Nanobody variants against a bacterial DUF427 domain-containing protein

The target is a bacterial DUF427 domain-containing protein: MLREISIKAKHDQATLAKGVETQTVFRLEGNWYFDQAAVDMHNLRVTERTYVCPHKGTCFWIDLVTDNGTIADVAWMYTVVKPNYEHIKDKIAFYGGTRHATTEA

The starting nanobody, numbered sequentially along its chain: EVQLLESGGGEVQPGGSLRLSCAASGFTLGDGFASWYRQAPGKQREWVSHILFLRYTSYAESVKGRFTISRDNAKNTLYLQMSSLRAEDTAVYYCARPYETSTRGRLVWGQGTLVTVKP

Here is the predicted structure of the unmutated complex.
Amino acid sequence: MLREISIKAKHDQATLAKGVETQTVFRLEGNWYFDQAAVDMHNLRVTERTYVCPHKGTCFWIDLVTDNGTIADVAWMYTVVKPNYEHIKDKIAFYGGTRHATTEA
Amino acid sequence: EVQLLESGGGEVQPGGSLRLSCAASGFTLGDGFASWYRQAPGKQREWVSHILFLRYTSYAESVKGRFTISRDNAKNTLYLQMSSLRAEDTAVYYCARPYETSTRGRLVWGQGTLVTVKP
């Protein structure tokens, strides 16, 4: 049986992403990389802030918009990737486990 | 040389419509991430809309239902269809997308096109 992975916003328990491992989401370095179709982007905003990873490439940080304000750096999206990382390009990534704004379910 | 060029701005009455274009040159726009921002006089640049891989679109709350982002890959061009325009929409509009190469993690920006909504 394939495992289902969900990422929920802590402030309101809304599901931000829901995927089936090996099909629409996969794990890399302890974090979850979702196909865009598996992510509810309604309250997620791809920002102009970046992180340049020497191994994977360049990602843009994604913020979570709430009624009480914006929570920074909740997710990220690699738009330029180095060799052997093509599979993460344009995926929406979330932290594994429980973090300040999200929890894995 | 990678460039984005906005066009289609101008003066319009409240309730009017405009379509902004963003022509890409020196690269293929494709299905990748692309966005529109705007900056009103004396204000910080704010996000308006983006379009993601597989054409998922998202909009700032202030423009939902009035603006539509799209692209035409045959023309290598990103669009912003604006309708029901209001005075608060007056701003310089910019399109942006990530650099294709792995230099520094930055967006490629156009020079902007001015939209003025007159009373």

All structures and outcomes here are computed predictions, and none has been confirmed by experiment.

1. The first trial makes F33I+Y56F+L107W in the starting binder. F33 in CDR1 rests on target V46 and M77, Y56 in CDR2 has no stable partner, and L107 in CDR3 lies against target E48 and F60. The variant is predicted to perform worse than the start, which remains the running best. It cannot be placed reliably on the target. Losing the ring at 33 or adding bulk at 107 may spoil the fit, but the effects cannot be separated.

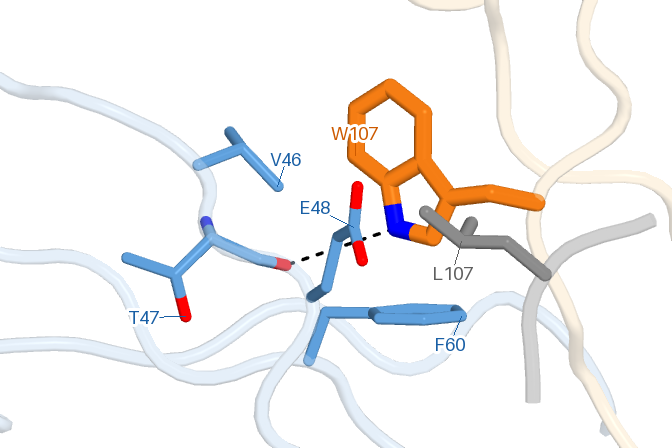
L107W is shown with the old side chain in gray, the new one in orange, and target V46, T47, E48 and F60 in blue. In every panel, a dashed line is a polar contact in that particular model; the text goes by what most predictions agree on, which may be fewer bonds.

2. T101V changes a CDR3 residue that grazes target V80. With it in place, the binder is predicted to underperform the running best. No dependable binding arrangement emerges. Valine resembles threonine in shape, so the lost hydroxyl may matter, though the contacts do not show how.

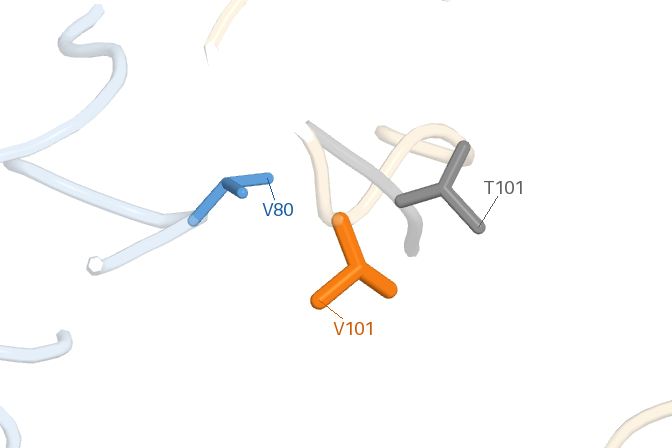
T101V is shown with target V80.

3. L54S replaces a CDR2 leucine that has no consistent contact with the target. Engineered into the running best, it loosens predicted binding, and the binder's position becomes uncertain. The loop may prefer a larger nonpolar residue here, but no lost contact explains the result.

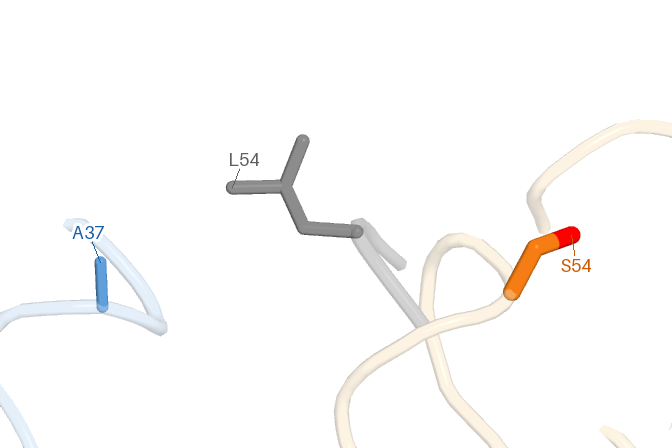
L54S is shown near target A37, with the variant laid onto the earlier design's pose.

4. P98V alters the CDR3 proline that sits against target F60 and T79. Given this replacement, the binder is expected to bind worse. The model no longer settles on a clear complex. Valine is also nonpolar, so the trouble may lie in its branching next to the backbone.

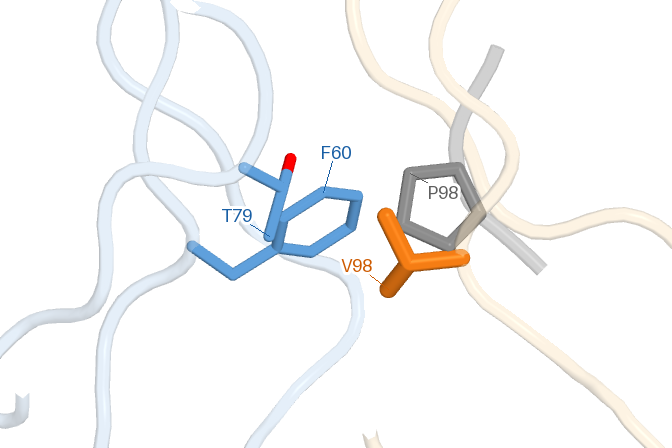
P98V is shown with target F60 and T79.

5. T101P returns to the CDR3 threonine at the edge of target V80. The variant is predicted to perform worse than the running best and has no reliable placement. Both proline and valine remove the hydroxyl, which suggests a role for a polar group here. Proline may also distort the loop.

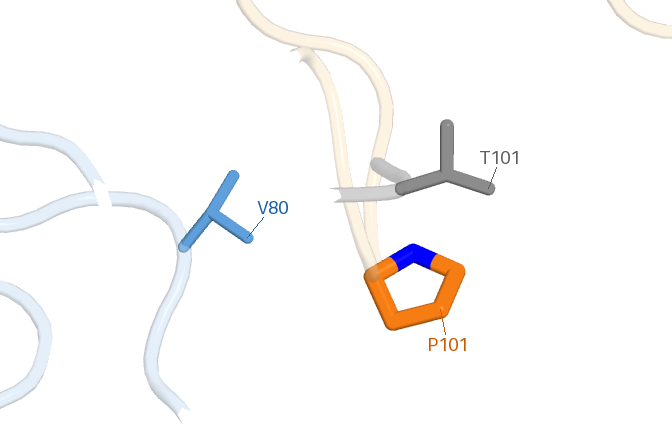
T101P is shown with target V80.

6. G105E replaces a CDR3 glycine whose backbone hydrogen-bonds to target T50. With it in place, the modelled binder appears to underperform the running best. Its contacts cannot be read with confidence, but a long, charged side chain may be hard to accommodate so close to the target.

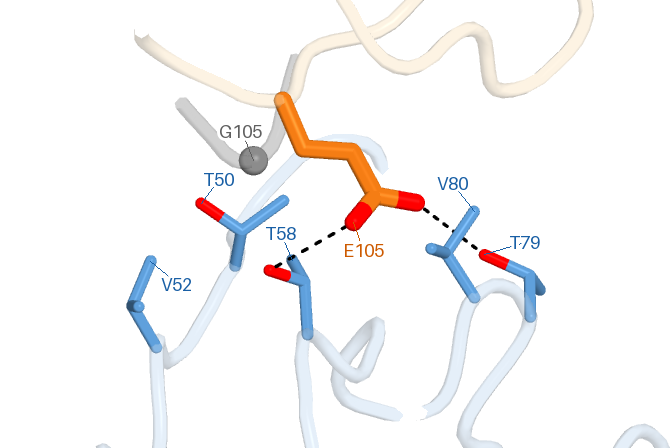
G105E is shown with target T50, V52, T58, T79 and V80.

7. F33V changes the CDR1 ring that covers target V46 and M77. Built into the running best, it weakens predicted binding and leaves the complex poorly defined. Valine is probably too short to cover this hydrophobic patch.

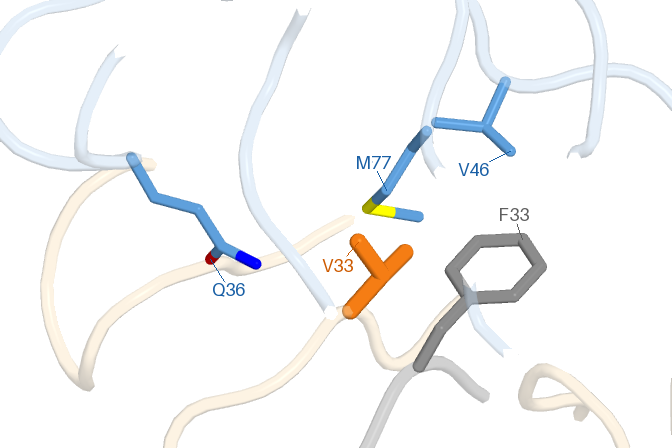
F33V is shown with target Q36, V46 and M77.

8. L54F revisits the CDR2 leucine that lacks a regular target partner. Given this replacement, the binder is expected to bind about as well as the running best, and leucine is retained. Phenylalanine finds no lasting contact either. Since it is tolerated and serine is not, size or nonpolar character may matter to the loop itself.

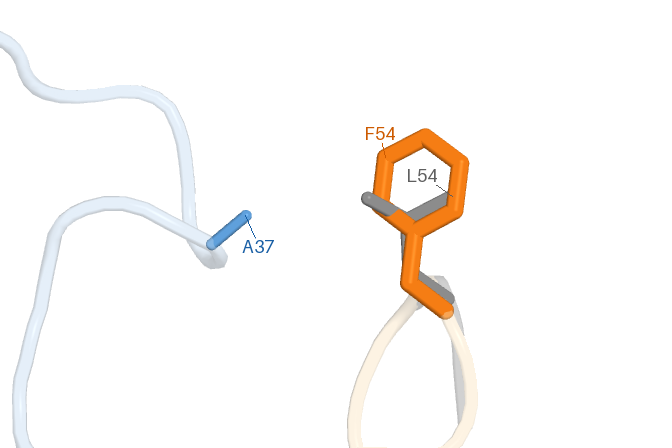
L54F is shown with target A37.

9. F53T+R104G+G105A spans two loops. In CDR2, F53 leans on target Q36 and D90. In CDR3, R104 has no persistent contact, and the G105 backbone hydrogen-bonds to target T50. The variant is predicted to perform far better and becomes the running best. T53 stays against target D90 and hydrogen-bonds to target Q36 through both side chain and backbone. G104 brushes target T58 and V80, while A105 trades the earlier hydrogen bond for packing against target T58 and F60. Elsewhere, F33 reaches target T79, the L54 backbone hydrogen-bonds to target Q36, and Y56 settles against that same glutamine. Threonine plausibly suits the polar amide, and small CDR3 residues may allow a closer fit, but this trial cannot divide the credit.

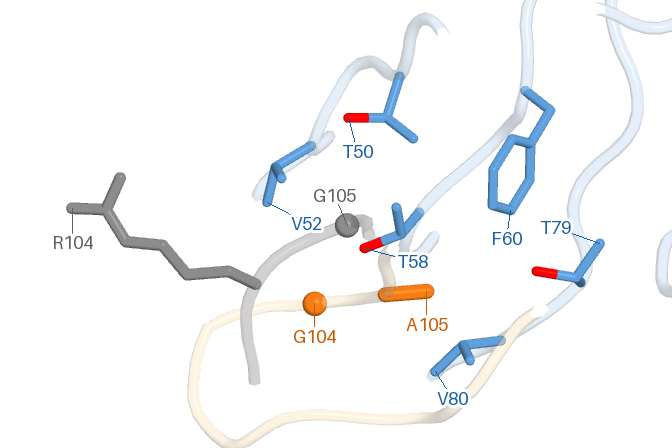
G105A and R104G are shown with target T50, V52, T58, F60, T79 and V80.

10. G104V changes the new CDR3 glycine, which lightly touches target T58 and V80. With it in place, the binder is predicted to underperform the running best. Valine makes the same faint contacts, so these do not explain the drop. The loop may need glycine's backbone freedom.

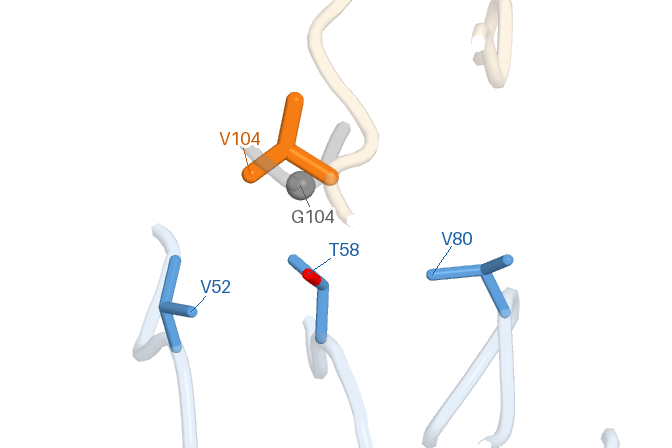
G104V is shown with target V52, T58 and V80.

11. H50D+T103Y+R106L alters CDR2 and CDR3. H50 lies against target V46 and hydrogen-bonds to its backbone, T103 skims target V52 and T58, and R106 just reaches target F60. Engineered into the running best, the replacements greatly loosen predicted binding, and no trustworthy complex results. Aspartate may fail to reproduce the histidine's hydrogen bond while burying a charge, although either CDR3 change could also be responsible.

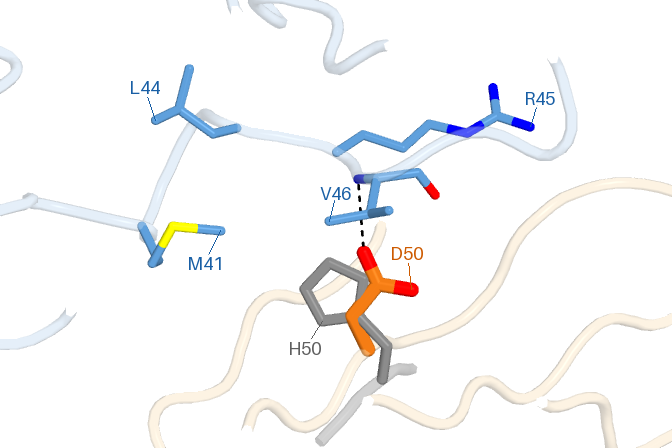
H50D is shown with target M41, L44, R45 and V46.

12. F33T replaces the CDR1 phenylalanine, which now spans target V46, F60, M77 and T79. Given this replacement, the binder is expected to bind far worse. Its placement is unresolved. Together with F33V, this suggests that a short side chain cannot stand in for the ring on this largely nonpolar surface.

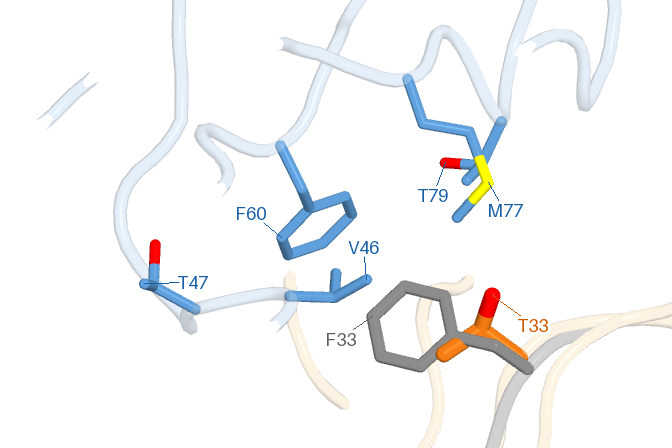
F33T is shown with target V46, T47, F60, M77 and T79.

13. L52Y+T53Y+A105T again touches CDR2 and CDR3. L52 sits against target Q36 and M41, T53 hydrogen-bonds to target Q36 and contacts target D90, and A105 rests on target T58 and F60. The variant is predicted to perform far worse than the running best, with no clear binding orientation. Each replacement enlarges a residue already in contact, so crowding is plausible, though its source is not isolated.

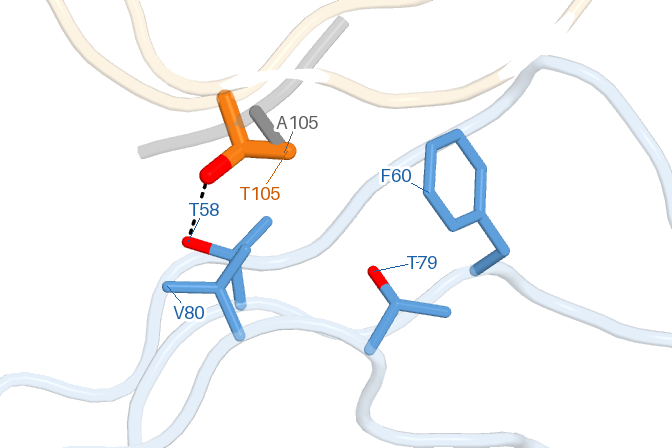
A105T is shown with target T58, F60, T79 and V80.

14. G104R restores the starting arginine where the CDR3 glycine grazes target T58 and V80. With it in place, the modelled binder appears to underperform the running best. This is despite R104 lying against target V52 and the T103 backbone gaining a hydrogen bond to target T58. The reversal indicates that R104G contributes to the gain in trial 9, perhaps through a loop shape that matters more than added contacts.

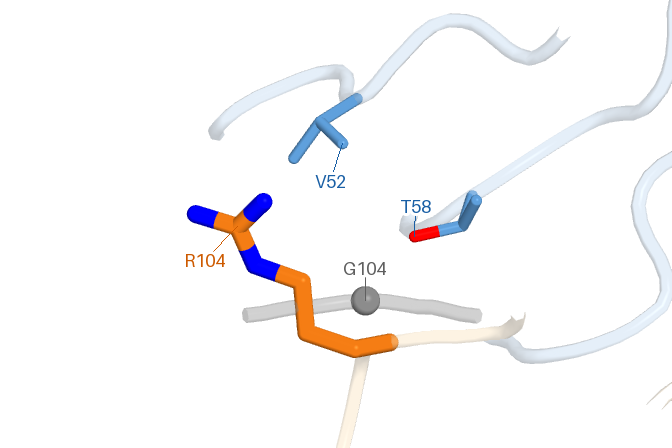
G104R is shown with target V52 and T58.

15. P98T+T103I+G104A falls entirely within CDR3. P98 meets target F60, T103 lightly touches target V52 and T58, and G104 brushes target T58 and V80. Built into the running best, the set sharply weakens predicted binding, and the new contacts cannot be assigned. Branching at 98 and losing glycine at 104 both echo earlier setbacks, but neither can be singled out, and T103I may contribute.

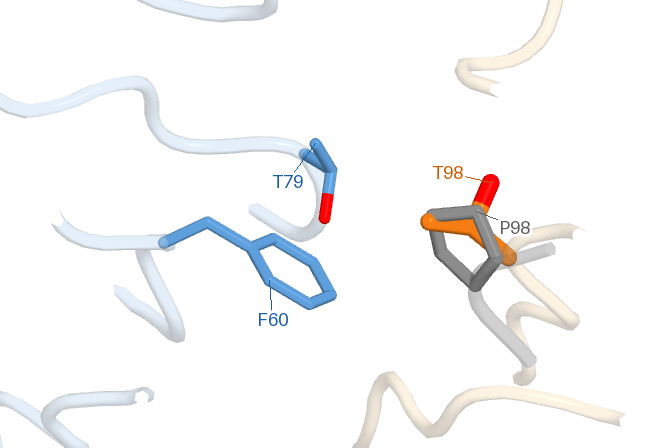
P98T is shown with target F60 and T79.

16. A105S adds a hydroxyl to the CDR3 alanine tucked against target T58 and F60. Given this replacement, the binder is expected to bind worse. Serine keeps the same neighbors, so the cost may come from placing a polar group by the aromatic ring without a new hydrogen bond to the target.

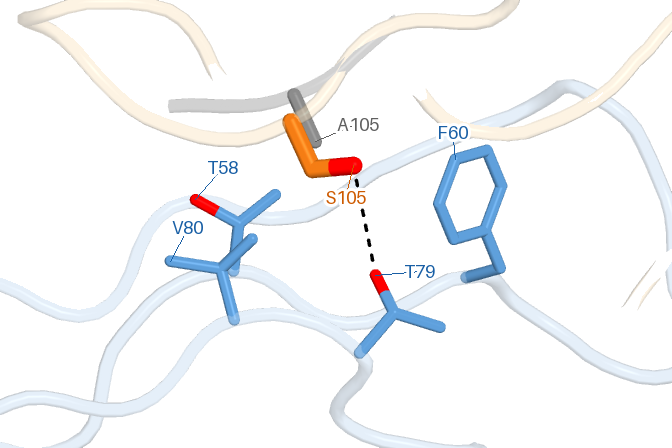
A105S is shown with target T58, F60, T79 and V80.

17. P98S replaces the CDR3 proline resting on target F60. The variant is predicted to perform far better and becomes the running best. Serine keeps that contact. In CDR2, binder S58 gains a hydrogen bond to the backbone of target L44, while T53 loses its backbone bond to target Q36. A small, unbranched residue may let the binder reseat in a way that valine does not, although the local contact alone does not explain the gain.

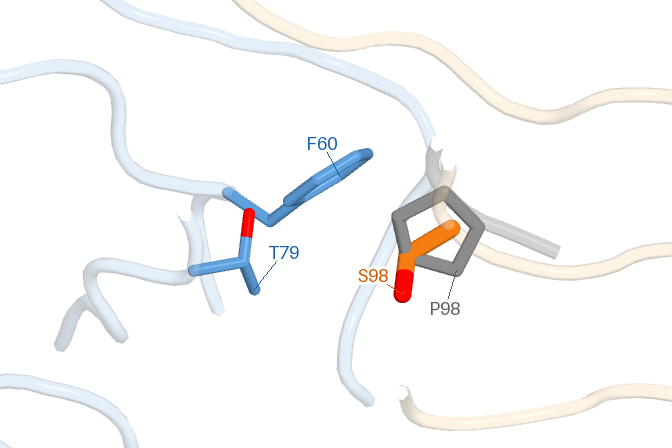
P98S is shown with target F60 and T79.

18. H50Q+L54W+S98F combines changes in CDR2 and CDR3. H50 contacts target R45 and V46 and hydrogen-bonds to the latter's backbone. L54 lies against target Q36 and bonds to it through its own backbone, while S98 meets target F60. With the set in place, the binder is predicted to underperform the running best. Q50 hydrogen-bonds to the backbones of target L44 and V46, and F98 contacts target F60 and T79. However, W54 only skims target Q36 and A37, and binder S58 loses its bonds to the backbones of target H42 and L44. Those losses may outweigh the gains, but no one replacement can be blamed.

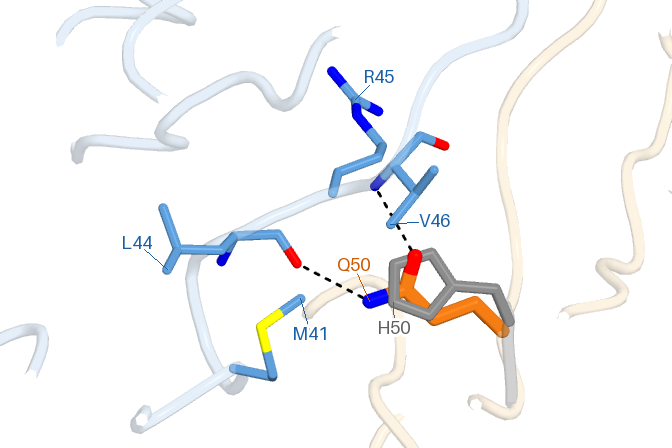
H50Q is shown with target M41, L44, R45 and V46.

19. R55G removes a CDR2 side chain that has no sustained contact with the target. Engineered into the running best, it tightens predicted binding and is kept. Glycine has no regular partner either, so the contacts offer no explanation. It may ease the turn between binder L54 and Y56.

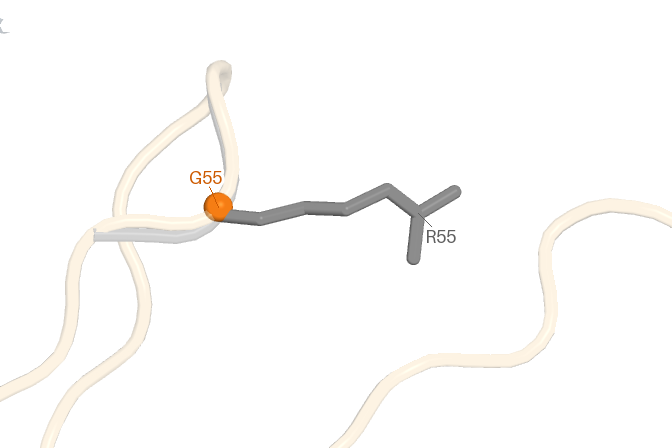
R55G is shown, with no target residue close enough to be drawn.

The best design overall carries F53T+R55G+P98S+R104G+G105A. It is predicted to bind far better than the start, and its interface is modelled with confidence.

Its sequence is: EVQLLESGGGEVQPGGSLRLSCAASGFTLGDGFASWYRQAPGKQREWVSHILTLGYTSYAESVKGRFTISRDNAKNTLYLQMSSLRAEDTAVYYCARSYETSTGARLVWGQGTLVTVKP

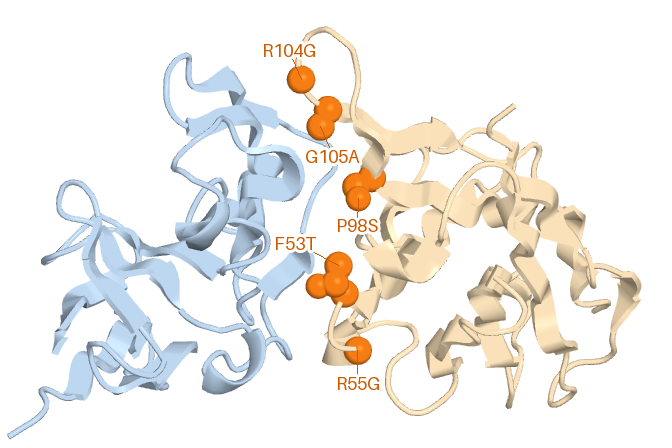
The whole final complex is shown with the target in pale blue, the binder in pale orange, and side chains that differ from the start as orange spheres.

The predictions favor a binder that covers the patch of target V46, F60, M77 and T79 with an aromatic ring at position 33. Around target F60 they favor small CDR3 side chains: serine at 98 and nonpolar alanine at 105, with glycine beside it at 104. Binder L107 lies against target E48 and F60, and binder E100 against target V80, although neither is tested on its own.

On the CDR2 side, the favored design combines packing with hydrogen bonds. Binder L52, T53, L54 and Y56 surround target Q36, with the small polar T53 and the L54 backbone supplying the bonds, and glycine is preferred to arginine at 55. Binder H50 bonds to the target backbone at V46 and binder S58 does so at M41 and L44, while framework W47 rests on target R45. The preferences at binder positions 50, 52 and 53 are less certain because they come only from combined replacements.

The predictions disfavor short side chains at binder position 33, serine at 54, valine at 98, valine or proline at 101, valine or arginine at 104, and polar or charged residues at 105. They also argue against adding bulk simply to make more contacts, since several positions in these loops do best with a small residue.